# Fitting a minibinder to a bacterial NTF2 family protein

A valine sits midway along a helix of our target, a bacterial nuclear transport factor 2 (NTF2) family protein, with three hydrophobic side chains of a 90-residue minibinder gathered around it. All structures and outcomes here come from computation rather than experiment.

Target sequence: MSVAAGNQNRAIAVVVRELIASYLDREGFDAVAKPYHPRISDSLDHTFAPDVAGLPGVHLDVSSRLTHRLAVDLDGARRAGAINGAEVSAFVQYRSNKDISESFVILGLDHFTRLVRGDHLRPPP

Starting binder: SDDDDDAKVVRIRLSDMDDDEIRYLLRILLGNIKKNKLRDPDSDDDGRKSKARMRSYTDEDGNEVKRFTLPTGKGRHREIELIFPNDDDQ

Predicted starting complex, target first:
Amino acid sequence: MSVAAGNQNRAIAVVVRELIASYLDREGFDAVAKPYHPRISDSLDHTFAPDVAGLPGVHLDVSSRLTHRLAVDLDGARRAGAINGAEVSAFVQYRSNKDISESFVILGLDHFTRLVRGDHLRPPP
Amino acid sequence: SDDDDDAKVVRIRLSDMDDDEIRYLLRILLGNIKKNKLRDPDSDDDGRKSKARMRSYTDEDGNEVKRFTLPTGKGRHREIELIFPNDDDQ
Repeated sequence: MSVAAGNQNRAIAVVVRELIASYLDREGFDAVAKPYHPRISDSLDHTFAPDVAGLPGVHLDVSSRLTHRLAVDLDGARRAGAINGAEVSAFVQYRSNKDISESFVILGLDHFTRLVRGDHLRPPP
Repeated sequence: SDDDDDAKVVRIRLSDMDDDEIRYLLRILLGNIKKNKLRDPDSDDDGRKSKARMRSYTDEDGNEVKRFTLPTGKGRHREIELIFPNDDDQ
């Protein structure tokens, strides 16, 4: 199947991001998925912006890949989140054939602790 | 700087996808829209026909378009349009 052959289909990624934003919006966040510009290269416009914005203090990226790349995807989210000053960095791993709300959320133990403590809700110094 | 339009419509052309990829994309959309319809039966008392989550039409170029309305929390419309090649890539 060509999805498994590494030809990442941007349409699937865009849909999954929109579904995640829709879910978070229903849960009470002003969530916005990263803009999709089919005529512009992804490498030019999407370097560090979160895949879904609107969670206070949280940088959230999304993976729709069938192969789960926990370390690579988390390291990328942490790098972009640190650049953007987010207290917590995480990524959502979409699960094939599951409801969007059953997606995995992956973050480091240190950022999970910040999340539980509520550090992401404090104003920056 | 092209945020905050009245309706956010993401238009996706499917011309470079094979049938298995299109089927998978549709399964993702339809599966998630169906579950939200089951959870949202009492929201249709708003006096609007907002229960239609998918509509089909032909665009000005003759392509079949399927438009999906995603459930939202309030006040915003989230729509995805999938643009199907009209013929077998003629």

That valine is target Val15. The binder approaches it with Leu25 and Leu29 from helix 2 and Ile80 from strand 4, while strands 1 and 3 lie along the same target helix. Every mutation below is in the binder, and each mutant is built on and compared with the template, the best design so far.

## Helix 2 and the surrounding framework

We begin with p.Glu21Asn/p.Leu29Asp/p.Pro71Glu. In helix 2, Glu21 touches target Val3 and Leu29 touches target Val15; in strand 3, Pro71 meets target Arg26 and makes a backbone hydrogen bond to target Ser22. Predicted binding is greatly weakened, and no reliable complex emerges. Putting a carboxylate against a valine is a plausible cause, though the three mutations cannot be separated.

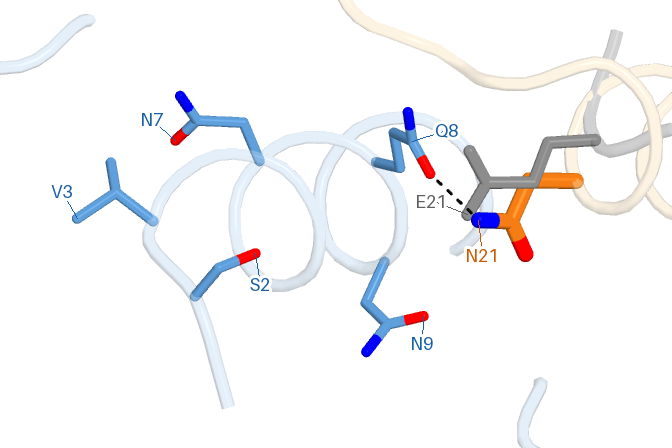
The p.Glu21Asn site near target Val3, Gln8 and Asn9, with the old side chain gray, the new one orange and target residues blue. These views use one predicted model apiece and draw its polar contacts as dashes; only those that persist from model to model count as bonds in the text.

Next, p.Asp2Ser changes a helix 1 residue with no lasting target contact. Swapping in serine is expected to leave an about equally good binder. The serine also stays clear of the target, which probably explains the indifference.

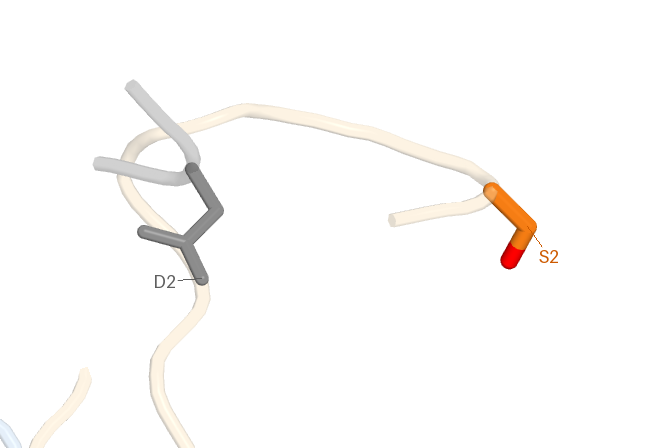
The p.Asp2Ser site, with the old binder overlaid on the new pose and no target residue near enough to draw.

In p.Lys8Arg/p.Asn32Arg/p.Pro71Gln, Pro71 changes alongside Lys8, which has no steady partner from strand 1, and Asn32 of helix 2, which touches target Leu19 and Ile100 and hydrogen-bonds to the latter's backbone. The combination is a large predicted loss for binding. Arg32 keeps the packing but loses the bond and sits near target Arg26, suggesting charge repulsion. Gln71 loses the bond to target Ser22, and Arg8 finds no partner.

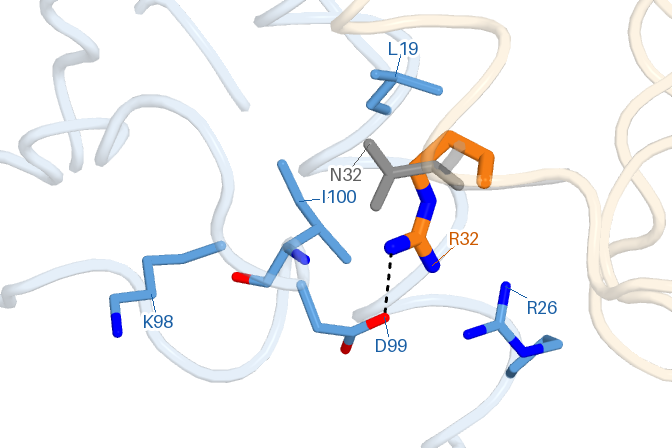
The p.Asn32Arg site among target Leu19, Arg26 and Ile100.

With p.Ile28Leu, we reshape a helix 2 side chain that rests on target Tyr94. Modelled binding is essentially unchanged. Leucine keeps that contact and adds target Val16, so either hydrophobic shape seems to fit. The template retains isoleucine.

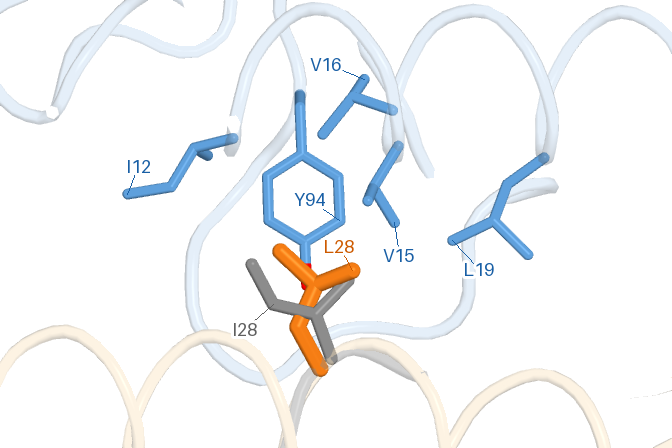
The p.Ile28Leu site beside target Val16 and Tyr94.

## The sheet against the target helix

The mutation p.Leu70Gly removes a strand 3 side chain lying across target Glu18, Leu19 and Ser22. The swap is predicted to leave a weaker binder. Glycine holds none of these contacts, and neighboring Pro71 slips off target Arg26. Leucine probably supplies useful surface, and glycine may also loosen the strand.

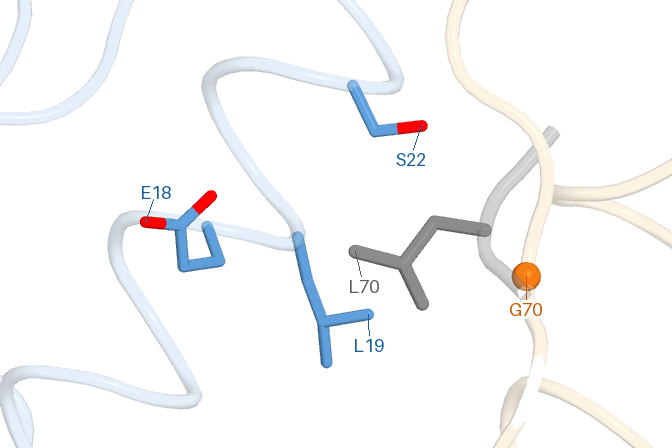
The p.Leu70Gly site opposite target Glu18, Leu19 and Ser22.

Strand 1 features in p.Val10Ala/p.Ile12Glu/p.Arg27Ile. Val10 rests on target Glu18 and Tyr36, binder Ile12 covers target Ala11 and Val14, and Arg27 of helix 2 grazes target Asn97. This is a heavy loss for computed binding, with no dependable docking arrangement. Placing glutamate on a nonpolar patch while shrinking its neighbor could account for it.

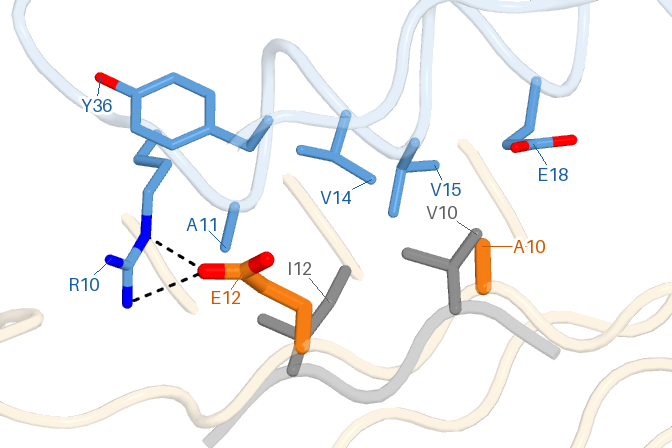
The p.Ile12Glu and p.Val10Ala sites near target Ala11, Val14, Glu18 and Tyr36.

## Strand 1, the connecting loop and helix 2

On its own, p.Glu21Thr shortens the helix 2 residue that touches target Val3. Predicted binding improves, and this mutant becomes the template. Thr21 hydrogen-bonds to target Gln8 and nestles against target Gln8 and Ile12, while binder Met17 also gains contact with that glutamine. Threonine's hydroxyl and methyl groups appear to suit this partly polar, partly greasy spot.

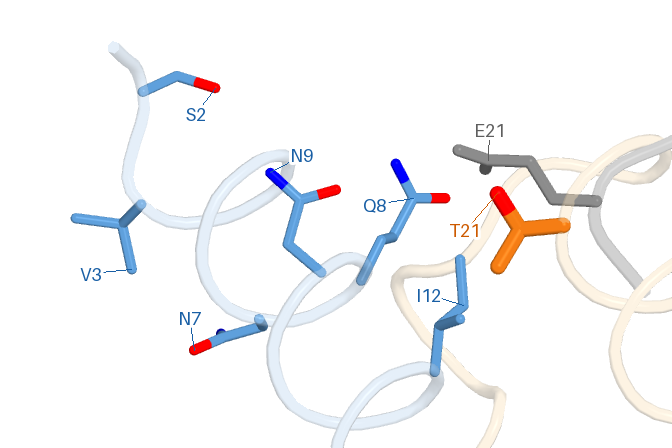
The p.Glu21Thr site with target Val3, Gln8 and Ile12.

The mutant p.Arg11Gln/p.Tyr24Met/p.Leu29Pro alters Arg11 in strand 1, which brushes target Tyr36, and two helix 2 residues, Tyr24 on target Ile12 and Leu29 on target Val15. These swaps are expected to leave a far weaker binder, and it can no longer be placed with confidence. Proline is the natural suspect because it interrupts a helix's backbone hydrogen bonds.

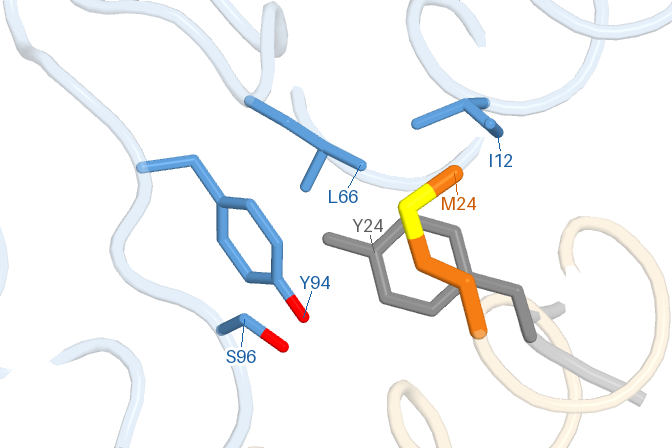
The p.Tyr24Met site near target Ile12, Leu66 and Tyr94.

Changing Arg11 alone, p.Arg11Ile replaces the residue that skims target Tyr36. It is predicted to be binding-neutral and is not kept. Isoleucine makes the same marginal contact. Side chains alternate faces along a strand, so this one probably points away from the surface its two neighbors engage.

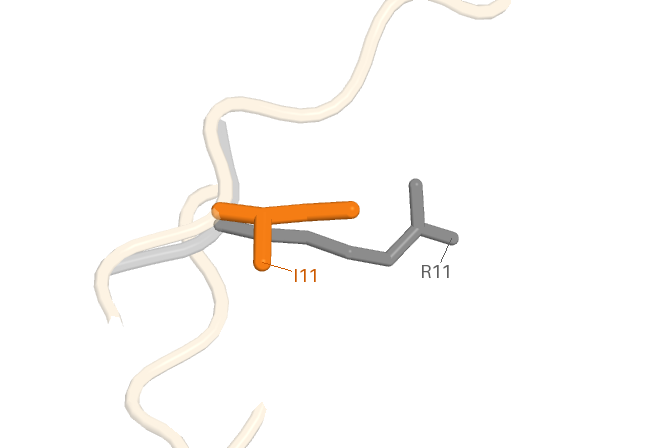
The p.Arg11Ile site, with no target residue within drawing distance.

In p.Met17Asp/p.Thr21Glu/p.Asn32Asp, three residues turn acidic: loop residue Met17 on target Gln8 and Ala11, Thr21 bonded to target Gln8, and Asn32 bonded to target Ile100. Computed binding is weakened. Asp17 disengages, Glu21 bonds to target Asn9 instead, and Asp32 retains only target Leu19. The cost may be spread across all three sites.

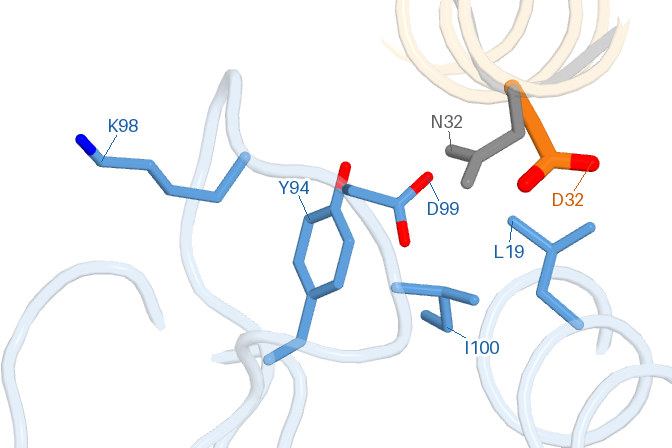
The p.Asn32Asp site near target Leu19, Asp99 and Ile100.

Then comes p.Asp18Phe/p.Leu25Lys/p.Arg39Met. The loop backbone at Asp18 bonds to target Gln8, Leu25 covers target Ile12 and Val15, and Arg39, in a later loop, lightly touches target Asp99 and Ser101. The swaps are predicted to leave a much weaker binder, without a trustworthy bound structure. Burying lysine against two hydrophobic residues seems the likeliest problem, although it is not tested alone.

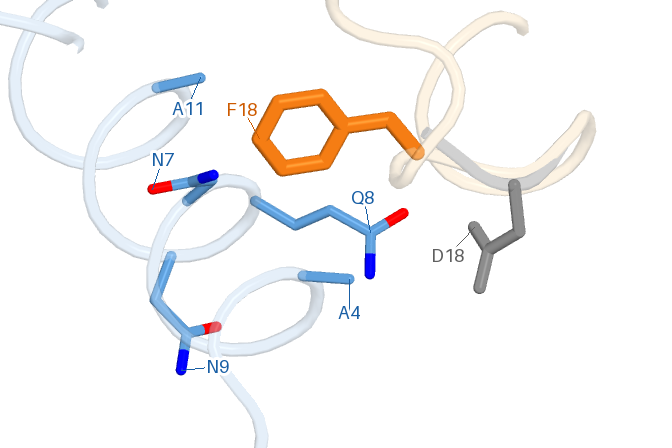
The p.Asp18Phe site near target Asn7, Gln8 and Asn9, with the mutant overlaid on the earlier design's pose.

With p.Ile12Tyr, an aromatic ring replaces the strand 1 isoleucine now resting on target Val14 and Tyr36. This is a large loss for modelled binding, and no convincing complex forms. The space probably suits a compact hydrophobic group, which would also fit the earlier mutant carrying glutamate here.

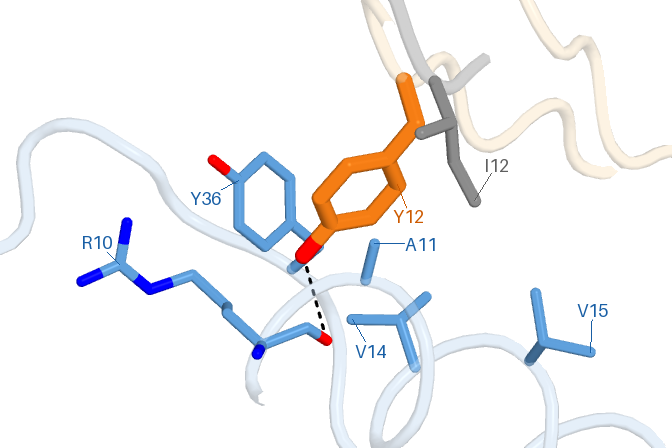
The p.Ile12Tyr site beside target Ala11, Val14 and Tyr36.

The mutant p.Met17Tyr/p.Tyr24Glu/p.Lys35Arg changes Met17 on target Gln8 and Ala11, Tyr24 on target Ile12, and Lys35 of helix 2 on target Asp99. Predicted binding is about unchanged, so the template stays. All three positions keep their partners; Tyr17 adds a hydrogen bond to target Tyr36, and Arg35 reaches target Asn97 and Lys98. Packing lost elsewhere on target Val14 and Gln8 may offset these additions.

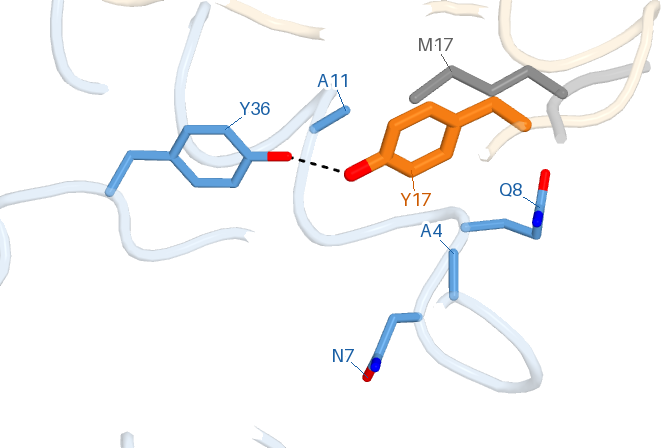
The p.Met17Tyr site with target Gln8, Ala11 and Tyr36.

In p.Val10Tyr/p.Lys35Glu/p.Lys74Arg, Val10 starts against target Val14, Glu18 and Tyr36, Lys35 against target Asp99, and loop residue Lys74 just within reach of target Asp25 and Gly28. Swapping these in is expected to leave a far weaker binder. Tyr10 loses target Tyr36, binder Ile12 shifts onto target Ala11, and neither Glu35 nor Arg74 holds a contact. Crowding on strand 1 and repulsion from target Asp99 are both plausible.

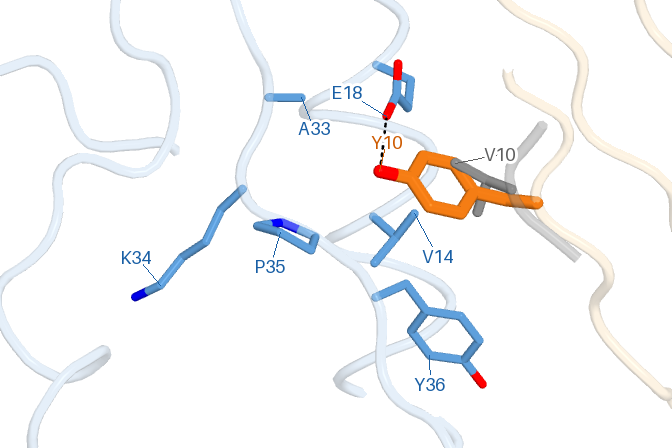
The p.Val10Tyr site near target Val14, Glu18 and Tyr36.

The combination p.Arg11Lys/p.Leu29Met/p.Arg39Glu varies Leu29 on target Val15 and two peripheral arginines, near target Tyr36 and Asp99 respectively. It is a predicted loss for binding. Met29 and Lys11 keep the old contacts, while Glu39 gives up only faint ones, so the contacts do not readily explain the result.

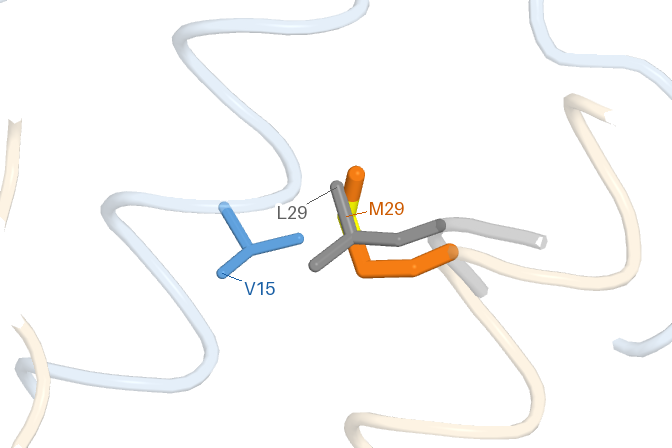
The p.Leu29Met site against target Val15.

## Strand 3 and the face of helix 2

In p.Asn32Tyr/p.Thr72Leu/p.Gly73Arg, Asn32 starts by target Leu19 and Ile100, while Thr72 and Gly73 of strand 3 only graze target Asp25 and Arg26. Computed binding improves, and all three mutations enter the template. Tyr32 lies against target Leu19 and Ile100, and Leu72 against target Ser22 and Asp25. Arg73 forms salt bridges with target Asp25 and Asp30 and hydrogen bonds to the backbone of target Asp25, Gly28 and Phe29, though binder Arg78 loses some packing. Arginine seems well matched to this acidic helix end and loop, but the credit belongs to the set.

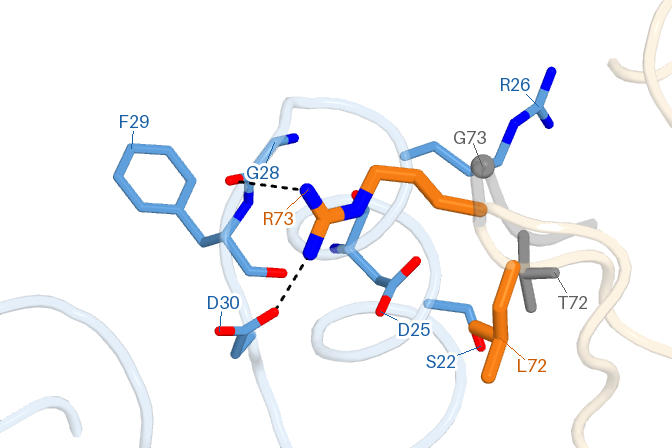
The p.Gly73Arg and p.Thr72Leu sites with target Ser22, Asp25, Gly28, Phe29 and Asp30.

Back on helix 2, p.Tyr24Arg replaces a ring that now touches target Ile12 and Leu66. The swap is predicted to leave a comparable binder and is not carried forward. Arginine keeps both contacts and bonds to the backbone of target Ser64. Its aliphatic stem may stand in for the ring, with the extra bond offering little over hydration.

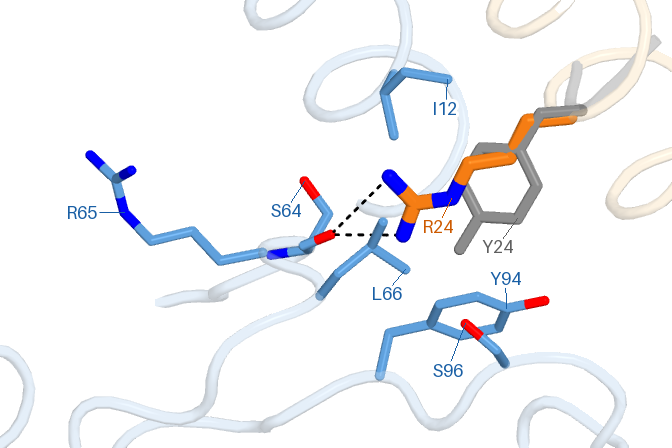
The p.Tyr24Arg site near target Ile12, Ser64 and Leu66.

Along the same helix, p.Arg27Glu/p.Lys35Ala/p.Asn36Gln changes Arg27, now bonded to target Asn97, Lys35 on target Asp99, and Asn36 at the fringe of target Arg26. The set is binding-neutral in the prediction, and the template stands. Glu27 loses the hydrogen bond, while Ala35 and Gln36 keep similar contacts. These polar edge interactions appear to contribute little.

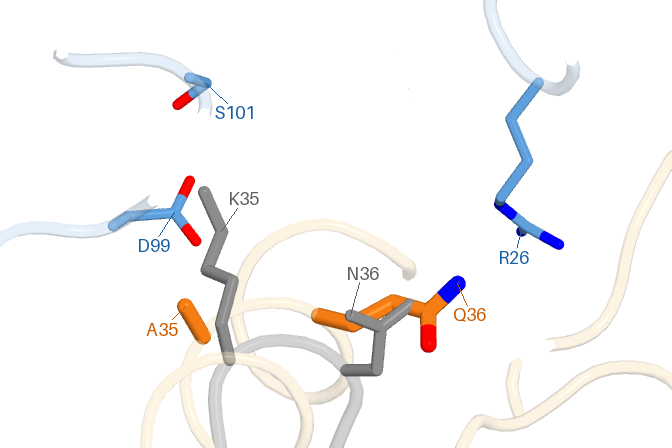
The p.Lys35Ala and p.Asn36Gln sites near target Arg26, Asp99 and Ser101.

The single mutation p.Leu29Lys puts a charge where leucine meets target Val15. Modelled binding is sharply weakened. Lys29 lies instead against target Asn97, Lys98 and Asp99, and contacts change as far away as binder Val10. The binder seems to shift rather than bury a charge on the valine.

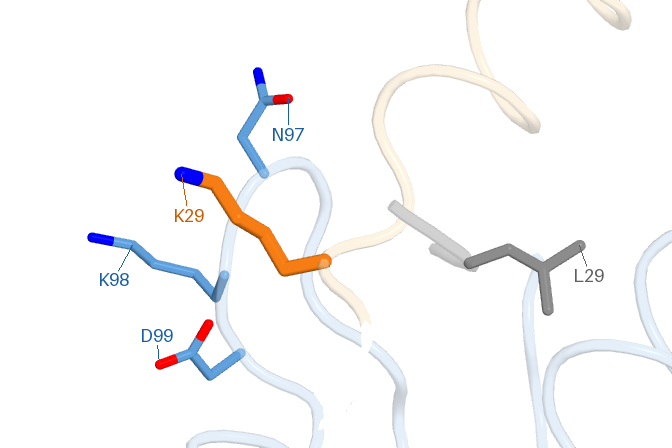
The p.Leu29Lys site with target Asn97, Lys98 and Asp99, the old binder overlaid on the new pose.

## The whole interface

The best design carries p.Glu21Thr/p.Asn32Tyr/p.Thr72Leu/p.Gly73Arg. It is predicted to bind far better than the starting binder, with a confidently modelled interface.

Final binder: SDDDDDAKVVRIRLSDMDDDTIRYLLRILLGYIKKNKLRDPDSDDDGRKSKARMRSYTDEDGNEVKRFTLPLRKGRHREIELIFPNDDDQ

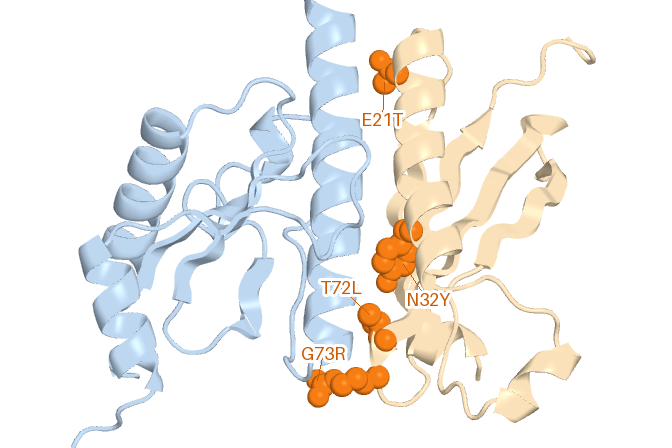
The final complex, with the target pale blue, the binder pale orange and side chains that differ from the start as orange spheres.

The predictions favor a hydrophobic center on the target helix. Binder Leu25, Leu29 and Ile80 surround target Val15, Leu70 spans target Glu18 to Ser22, and compact Val10 and Ile12 cover target Val14. Single mutations support this most directly at binder positions 12, 29 and 70.

Around that center, they favor a small hydrogen-bonding threonine at binder position 21, facing target Gln8. They also favor, as a group, an aromatic at 32 against target Leu19 and Ile100, a leucine at 72, and an arginine at 73 reaching target Asp25 and Asp30. Binder positions 2, 11 and 24 look more forgiving, and 28 accepts leucine or isoleucine.

The changes they most clearly disfavor are a charge at binder position 29, a bulky ring at 12 and removal of the side chain at 70. Combined mutants also suggest avoiding charges at 12, 25 and 32, a large residue at 10, and proline within helix 2.